# Designing an antibody Fv against a DUF4031 protein

The target was a DUF4031 domain-containing protein from Gemmatimonadota, and the sequence used may represent one domain of it.

Target sequence: MIVMDRENLLAHGWSHVVSTTDDVAELDAFRERVGAPRAALQLANPRWPHLDLKGAPRDRALASSGIIVVERTRDLIRYVRSARAARR

Starting Fv: VH: QITLKESGPTLVKPTQTLTLTCTVSGFSLTGYGVHWIRQPPGKALEWLGVIIYDSDTAYNAAFMSRLTITKDNSKNQVVLTMNNMDPVDTATYYCARSEFPYEPFDYWGQGTLVTVSS VL: DIQMTQSPSSLSASVGDRVTITCKASQDIGSFLAWYQQKPGKAPKLLIYDASNRYTGVPDRFSGSGYGTDFTFTISSLQPEDIATYFCQQYDSYRTTFGQGTKLEIK

The two are predicted to dock like this:
Amino acid sequence: MIVMDRENLLAHGWSHVVSTTDDVAELDAFRERVGAPRAALQLANPRWPHLDLKGAPRDRALASSGIIVVERTRDLIRYVRSARAARR
Amino acid sequence: QITLKESGPTLVKPTQTLTLTCTVSGFSLTGYGVHWIRQPPGKALEWLGVIIYDSDTAYNAAFMSRLTITKDNSKNQVVLTMNNMDPVDTATYYCARSEFPYEPFDYWGQGTLVTVSS
Amino acid sequence: DIQMTQSPSSLSASVGDRVTITCKASQDIGSFLAWYQQKPGKAPKLLIYDASNRYTGVPDRFSGSGYGTDFTFTISSLQPEDIATYFCQQYDSYRTTFGQGTKLEIK
Repeated sequence: MIVMDRENLLAHGWSHVVSTTDDVAELDAFRERVGAPRAALQLANPRWPHLDLKGAPRDRALASSGIIVVERTRDLIRYVRSARAARR
Repeated sequence: QITLKESGPTLVKPTQTLTLTCTVSGFSLTGYGVHWIRQPPGKALEWLGVIIYDSDTAYNAAFMSRLTITKDNSKNQVVLTMNNMDPVDTATYYCARSEFPYEPFDYWGQGTLVTVSS
Repeated sequence: DIQMTQSPSSLSASVGDRVTITCKASQDIGSFLAWYQQKPGKAPKLLIYDASNRYTGVPDRFSGSGYGTDFTFTISSLQPEDIATYFCQQYDSYRTTFGQGTKLEIK
């Protein structure tokens, strides 16, 4: 499941996108679907694979069906942590 | 091996500007946030600010007017600049790493004591 | 800012004792709480994250529990090397805050 935040308080106009199953292939498929460059895929921190989206790719992501949109980054973190805990 | 190390002057006069450099190794600044935290002698830790992997910053409101954090990803350096130092700013200054926004500090530098006196 | 009230401020215990330290948050922080050990003259070391998860390499005698506003840190059997100050940190906000610490001494 794809989850994204609407508002990044540290970087206005940006959103994070995370897979609730930590599935990098799912993230990369979503990146392609919204037309974001490969640089949007952030893998340097193995505990938090994610996309950084802005502009038209971000707008397309926010308009996508079948994803969860939360308001703030901390809501995103709470959602993903709950999903990780439930998979134990 | 992940390390952070603070460097800069240990003695600063009142009104002067403090510049500290955090040099990191074993991880990329493009993937992690780096925070500055201080600890006045015998007192609680006090968070100063952060620069995250995309170079955006956030600051403690109490220091916001005189605090700047910058970085150079290619040099593995994060720089704290704090203007108008006062004797109450005497503290040990640490840099520390966070894995993602809203994560704890998993690695800390050894700290550097900065004394502000005339 | 979110205030972290830690108690007790100091504690003296014997080797082998069970030690308990608490933190109370001024508002609901979920599980966004960490515990650190700081030995004199040294940088803090992360022991517990997300309220209850031991960080890599942390001995089993260290544990944490809690959710929302009330959190507990426990050392199940105190060892001589556990002399330190222990403090909590909330990271539910970018403006992270710390408890004042509990100084732990061996009797």

The target site combined a helical stretch (T73, R74, L76, I77, R78, R81), strand residues (H16, V18, D52) and loop residues (L9, L10, Q42, A44 to W48, H50). Numbering is sequential along each chain and does not follow an antibody scheme.

All structures and outcomes here were computed, so they are plausible predictions that no experiment has checked. Each step made one or more replacements in the incumbent, the best design so far.

## 1. VH F100R and P101Y

With F100R and P101Y together in VH CDR3, predicted affinity fell. The pair exchanged an aromatic ring for a positive charge and a rigid proline for a bulky phenol. Neither this variant nor the starting Fv could be placed reliably on the target, so contacts could not explain the result. The starting Fv remained the incumbent.

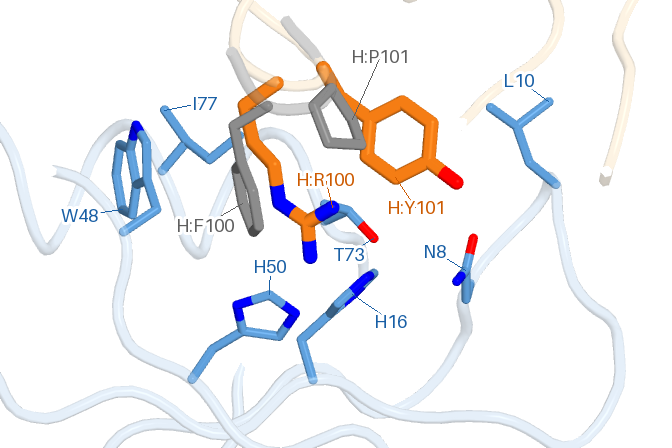
VH F100R and P101Y are shown with old side chains in gray, new ones in orange, and target residues including L10, H16, W48 and I77 in blue. Throughout, dashed lines are the polar contacts of just the one model drawn; the description keeps to bonds found in a majority of the models.

## 2. VH F100W

The replacement F100W in VH CDR3 was predicted to improve binding. Where the phenylalanine design had no dependable placement, tryptophan settled against target H16, W48, H50, L76 and I77. Its larger ring system probably suited this patch of aromatic and aliphatic side chains by covering more of it. The variant became the incumbent.

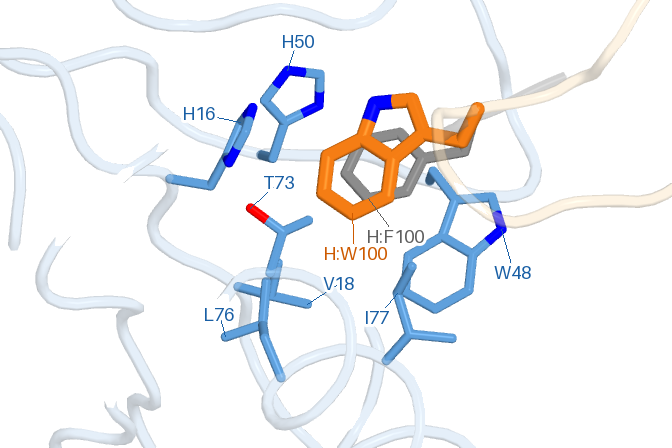
VH F100W is shown with target H16, W48, H50, L76 and I77.

## 3. VH D54N and D56A

Combining D54N and D56A in VH CDR2 gave a predicted gain. VH D54 had made no consistent contact, and asparagine only grazed target A11. VH D56 had rested against target A11, whereas alanine just brushed target L10.

Such light contacts explained little. Removing negative charge beside a nonpolar loop may have lowered the cost of shedding water, but neither replacement could be credited separately. Both were carried forward.

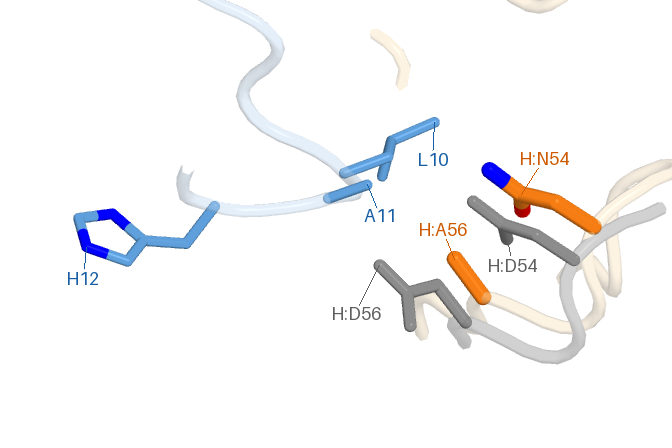
VH D54N and D56A are shown with target L10, A11 and H12.

## 4. VH A56F

Predicted affinity stayed about level with A56F in VH CDR2. Alanine had skimmed target L10, and phenylalanine lay against target A11. Meanwhile, VH P101 lost its contact with target L10, and VH Y102 lost those with target R74 and I77. The local gain may have been offset by these losses in VH CDR3. The incumbent kept alanine.

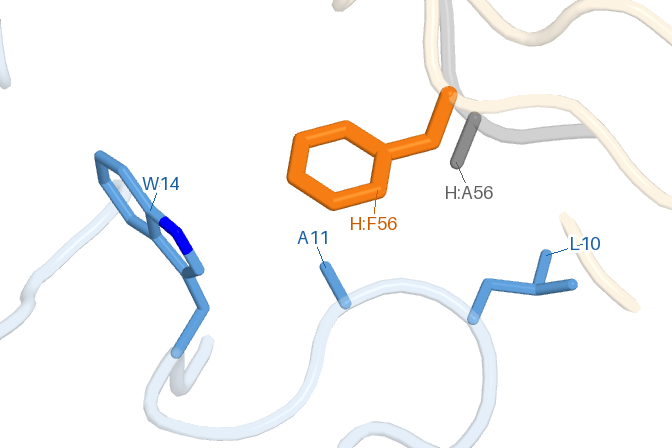
VH A56F is shown with target L10, A11 and W14.

## 5. VH W100P

The modelled interaction got weaker with W100P in VH CDR3. Tryptophan had reached target H16, W48, H50, T73, L76 and I77, of which proline retained only W48. A new contact between VL Y94 and target L9 did not compensate. Proline was probably too small to span the patch, and it may also have constrained the loop. Tryptophan stayed.

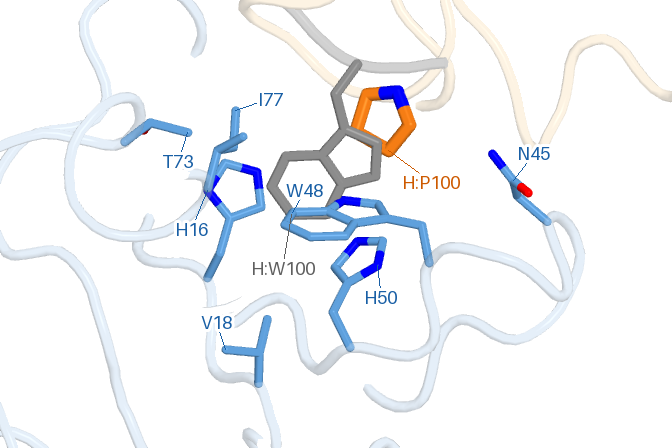
VH W100P is shown with target H16, W48, H50, T73 and I77.

## 6. VH A58F and VL D50Y

Pairing A58F in VH CDR2 with D50Y in VL CDR2 produced a large predicted loss. VH A58 had lightly touched target L10, while VL D50 had formed salt bridges with target R78 and R81. The variant had no reliable placement. Losing the acid opposite these arginines was a plausible cause, although added bulk at VH 58 could also have contributed. Neither replacement was kept.

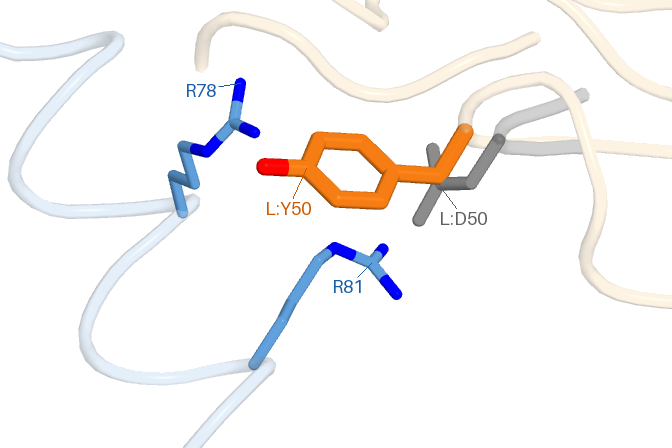
VL D50Y is shown with target R78 and R81.

## 7. VH G31L and VL F32L

With G31L in VH CDR1 and F32L in VL CDR1, predicted affinity fell sharply. VH G31 had made glancing contact with target A44 and N45, and VL F32 had lain against target R74 and R78. Afterwards, the Fv could not be positioned with confidence.

Leucine may have crowded the space beside the glycine, or poorly replaced a flat ring against the arginines. The paired change could not separate these possibilities, and the incumbent stood.

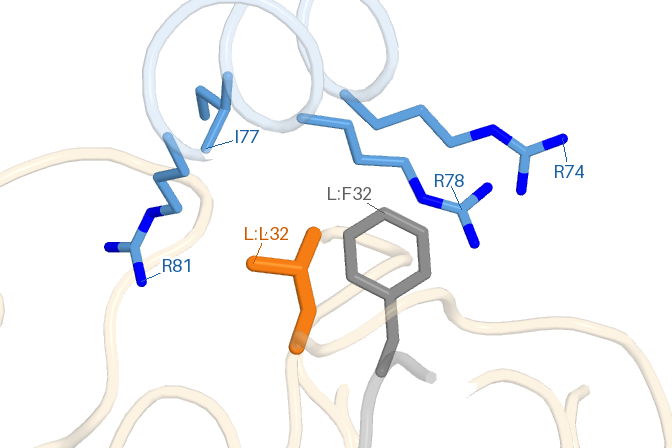
VL F32L is shown with target R74, I77, R78 and R81.

## 8. VH A58Y

The replacement A58Y in VH CDR2 was predicted to impair binding. Alanine had scarcely reached target L10, whereas tyrosine pressed against it and hydrogen-bonded to its backbone. VH Y53 also gained contact with target Q42, and VH Y102 with target L10, but VH I52 lost its hold on that leucine.

The larger ring may have disturbed a better existing fit, a reminder that added contacts need not raise predicted affinity. Alanine was retained.

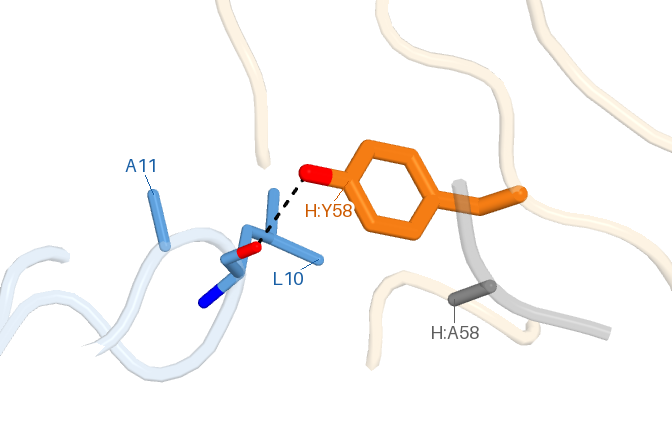
VH A58Y is shown with target L10 and A11.

## 9. VL S31D

Predicted affinity rose with S31D in VL CDR1. Serine had lacked a steady partner, while aspartate formed a salt bridge with target R81. The benefit probably came from placing another negative charge opposite the arginine-rich helix with little added bulk. This variant became the incumbent.

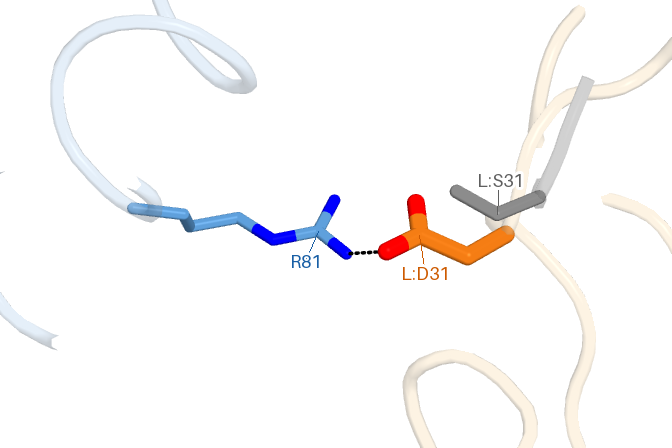
VL S31D is shown with target R81.

## 10. VL Y94L

A predicted loss followed Y94L in VL CDR3. Tyrosine had rested on target L10. Leucine reached both target L9 and L10, and VH A56 also gained contact with the latter. These contacts did not account for the loss. The incumbent kept tyrosine.

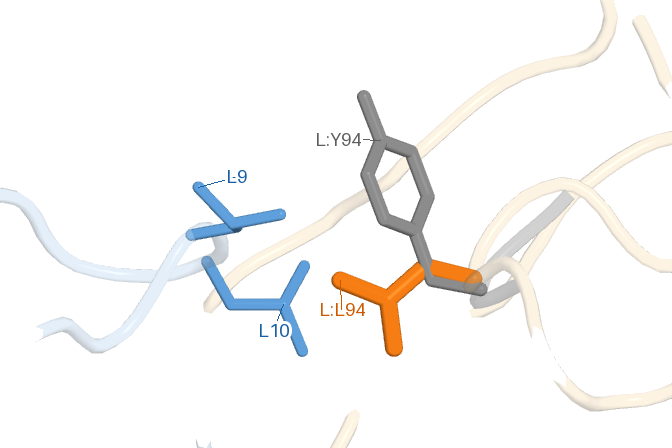
VL Y94L is shown with target L9 and L10.

## 11. VH E103Q

The modelled interaction got stronger with E103Q in VH CDR3. Both glutamate and glutamine only brushed target W48 and I77. The differences appeared nearby, where VH E99 gained contact with target W48, and VH W100 with target L76. Removing a charge while preserving side-chain size may have helped the loop settle. The replacement was carried forward.

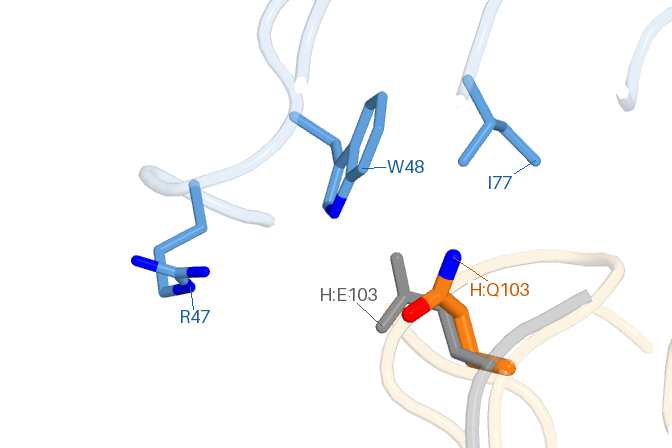
VH E103Q is shown with target R47, W48 and I77.

## 12. VH W100P

When W100P was made in VH CDR3 of the updated incumbent, the Fv was predicted to bind far worse. Tryptophan had engaged target H16, W48, H50, L76 and I77, while proline reached only target W48 and I77. VH E99 also lost its packing against target R47 and W48, and VL F32 lost contact with target I77.

This spread suggested that tryptophan helped position other parts of the interface as well as filling its own patch. It was retained.

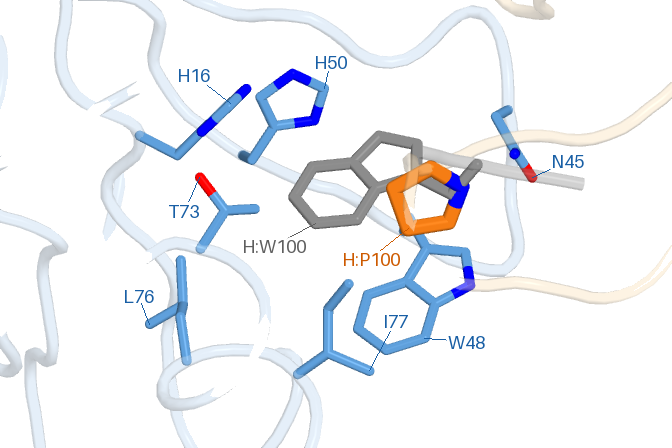
VH W100P is shown with target H16, W48, H50, L76 and I77.

## 13. VL D92E

Making D92E in VL CDR3 left predicted binding essentially unchanged. Aspartate had lain against target R74 and formed a salt bridge with it. Glutamate preserved both interactions, adding a backbone hydrogen bond to that arginine and a salt bridge with target R72. The cost of ordering a longer side chain may have cancelled the additions. Aspartate stayed.

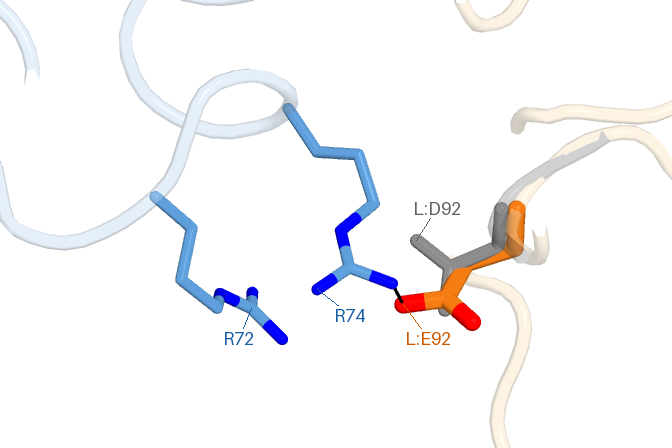
VL D92E is shown with target R72 and R74.

## 14. VL I29Q

The replacement I29Q in VL CDR1 made no appreciable difference to predicted affinity. Neither side chain contacted the target consistently, which probably explained the tolerance. VL F32 lost its contact with target R81 without evident cost. The incumbent was unchanged.

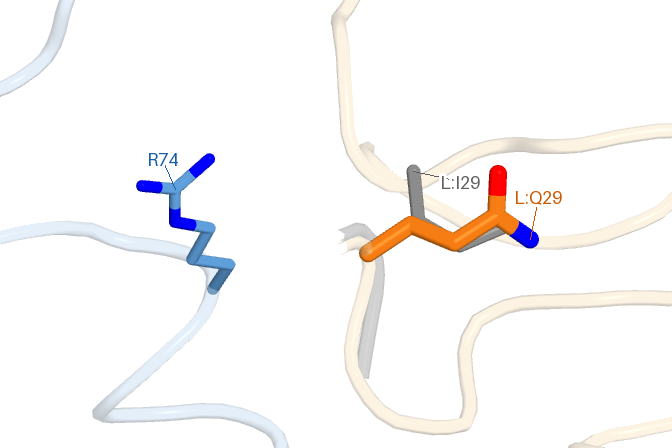
VL I29Q is shown with target R74.

## 15. VH Y53L

With Y53L in VH CDR2, the modelled interaction got much weaker. Tyrosine had hydrogen-bonded to target H16, H50 and D52 while nestling against H50 and D52. Leucine only grazed target H50. With neither a hydroxyl nor the ring's reach, it probably left this polar cluster poorly matched. Tyrosine was kept.

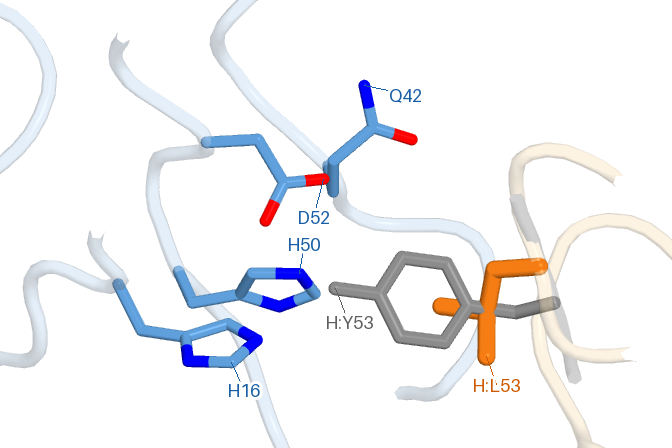
VH Y53L is shown with target H16, Q42, H50 and D52.

## The final design and what the target favored

The best design was the incumbent from step 11, carrying VH D54N, D56A, F100W and E103Q with VL S31D. It was predicted to bind far better than the starting Fv, and its interface was modelled with confidence.

Final Fv: VH: QITLKESGPTLVKPTQTLTLTCTVSGFSLTGYGVHWIRQPPGKALEWLGVIIYNSATAYNAAFMSRLTITKDNSKNQVVLTMNNMDPVDTATYYCARSEWPYQPFDYWGQGTLVTVSS VL: DIQMTQSPSSLSASVGDRVTITCKASQDIGDFLAWYQQKPGKAPKLLIYDASNRYTGVPDRFSGSGYGTDFTFTISSLQPEDIATYFCQQYDSYRTTFGQGTKLEIK

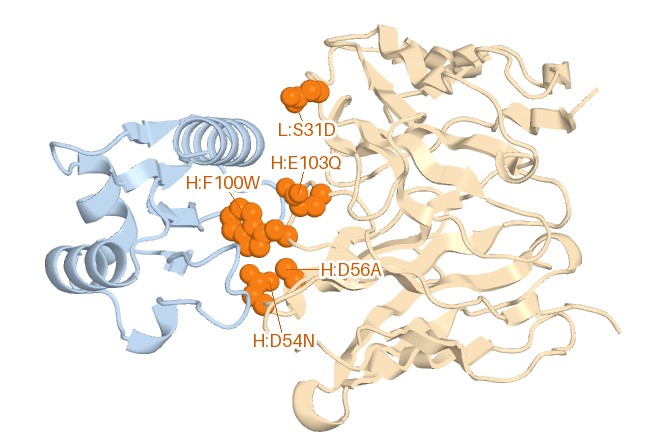
The whole final complex is shown with the target in pale blue, the binder in pale orange, and side chains that differ from the start as orange spheres.

The predictions favored aromatic anchors in VH: tryptophan at 100 to cover target H16, W48, H50, L76 and I77, and tyrosine at 53 to hydrogen-bond with target H16, H50 and D52. Around them, VH G31, Y32 and E99 hydrogen-bonded to target N45, VH E99 paired with target R47, and VH Y102 met target T73 and I77.

Opposite the target's helical R74, R78 and R81, the favored design placed acids at VL 31, 50 and 92 around the ring of VL F32. The evidence for adding an acid was most direct at VL 31, while VL 92 accepted either aspartate or glutamate. The preference for negative charge was local, since the predictions favored neutral residues at VH 103 and at VH 54 and 56 taken together.

Target L10 was covered by VH I52, VH P101 and VL Y94, and extra bulk nearby at VH 56 brought no predicted gain. The predictions argued against proline at VH 100, tyrosine at VH 58, and leucine at VH 53 or VL 94. They also favored keeping VH G31, VL F32 and VL D50, although each was replaced only alongside another residue.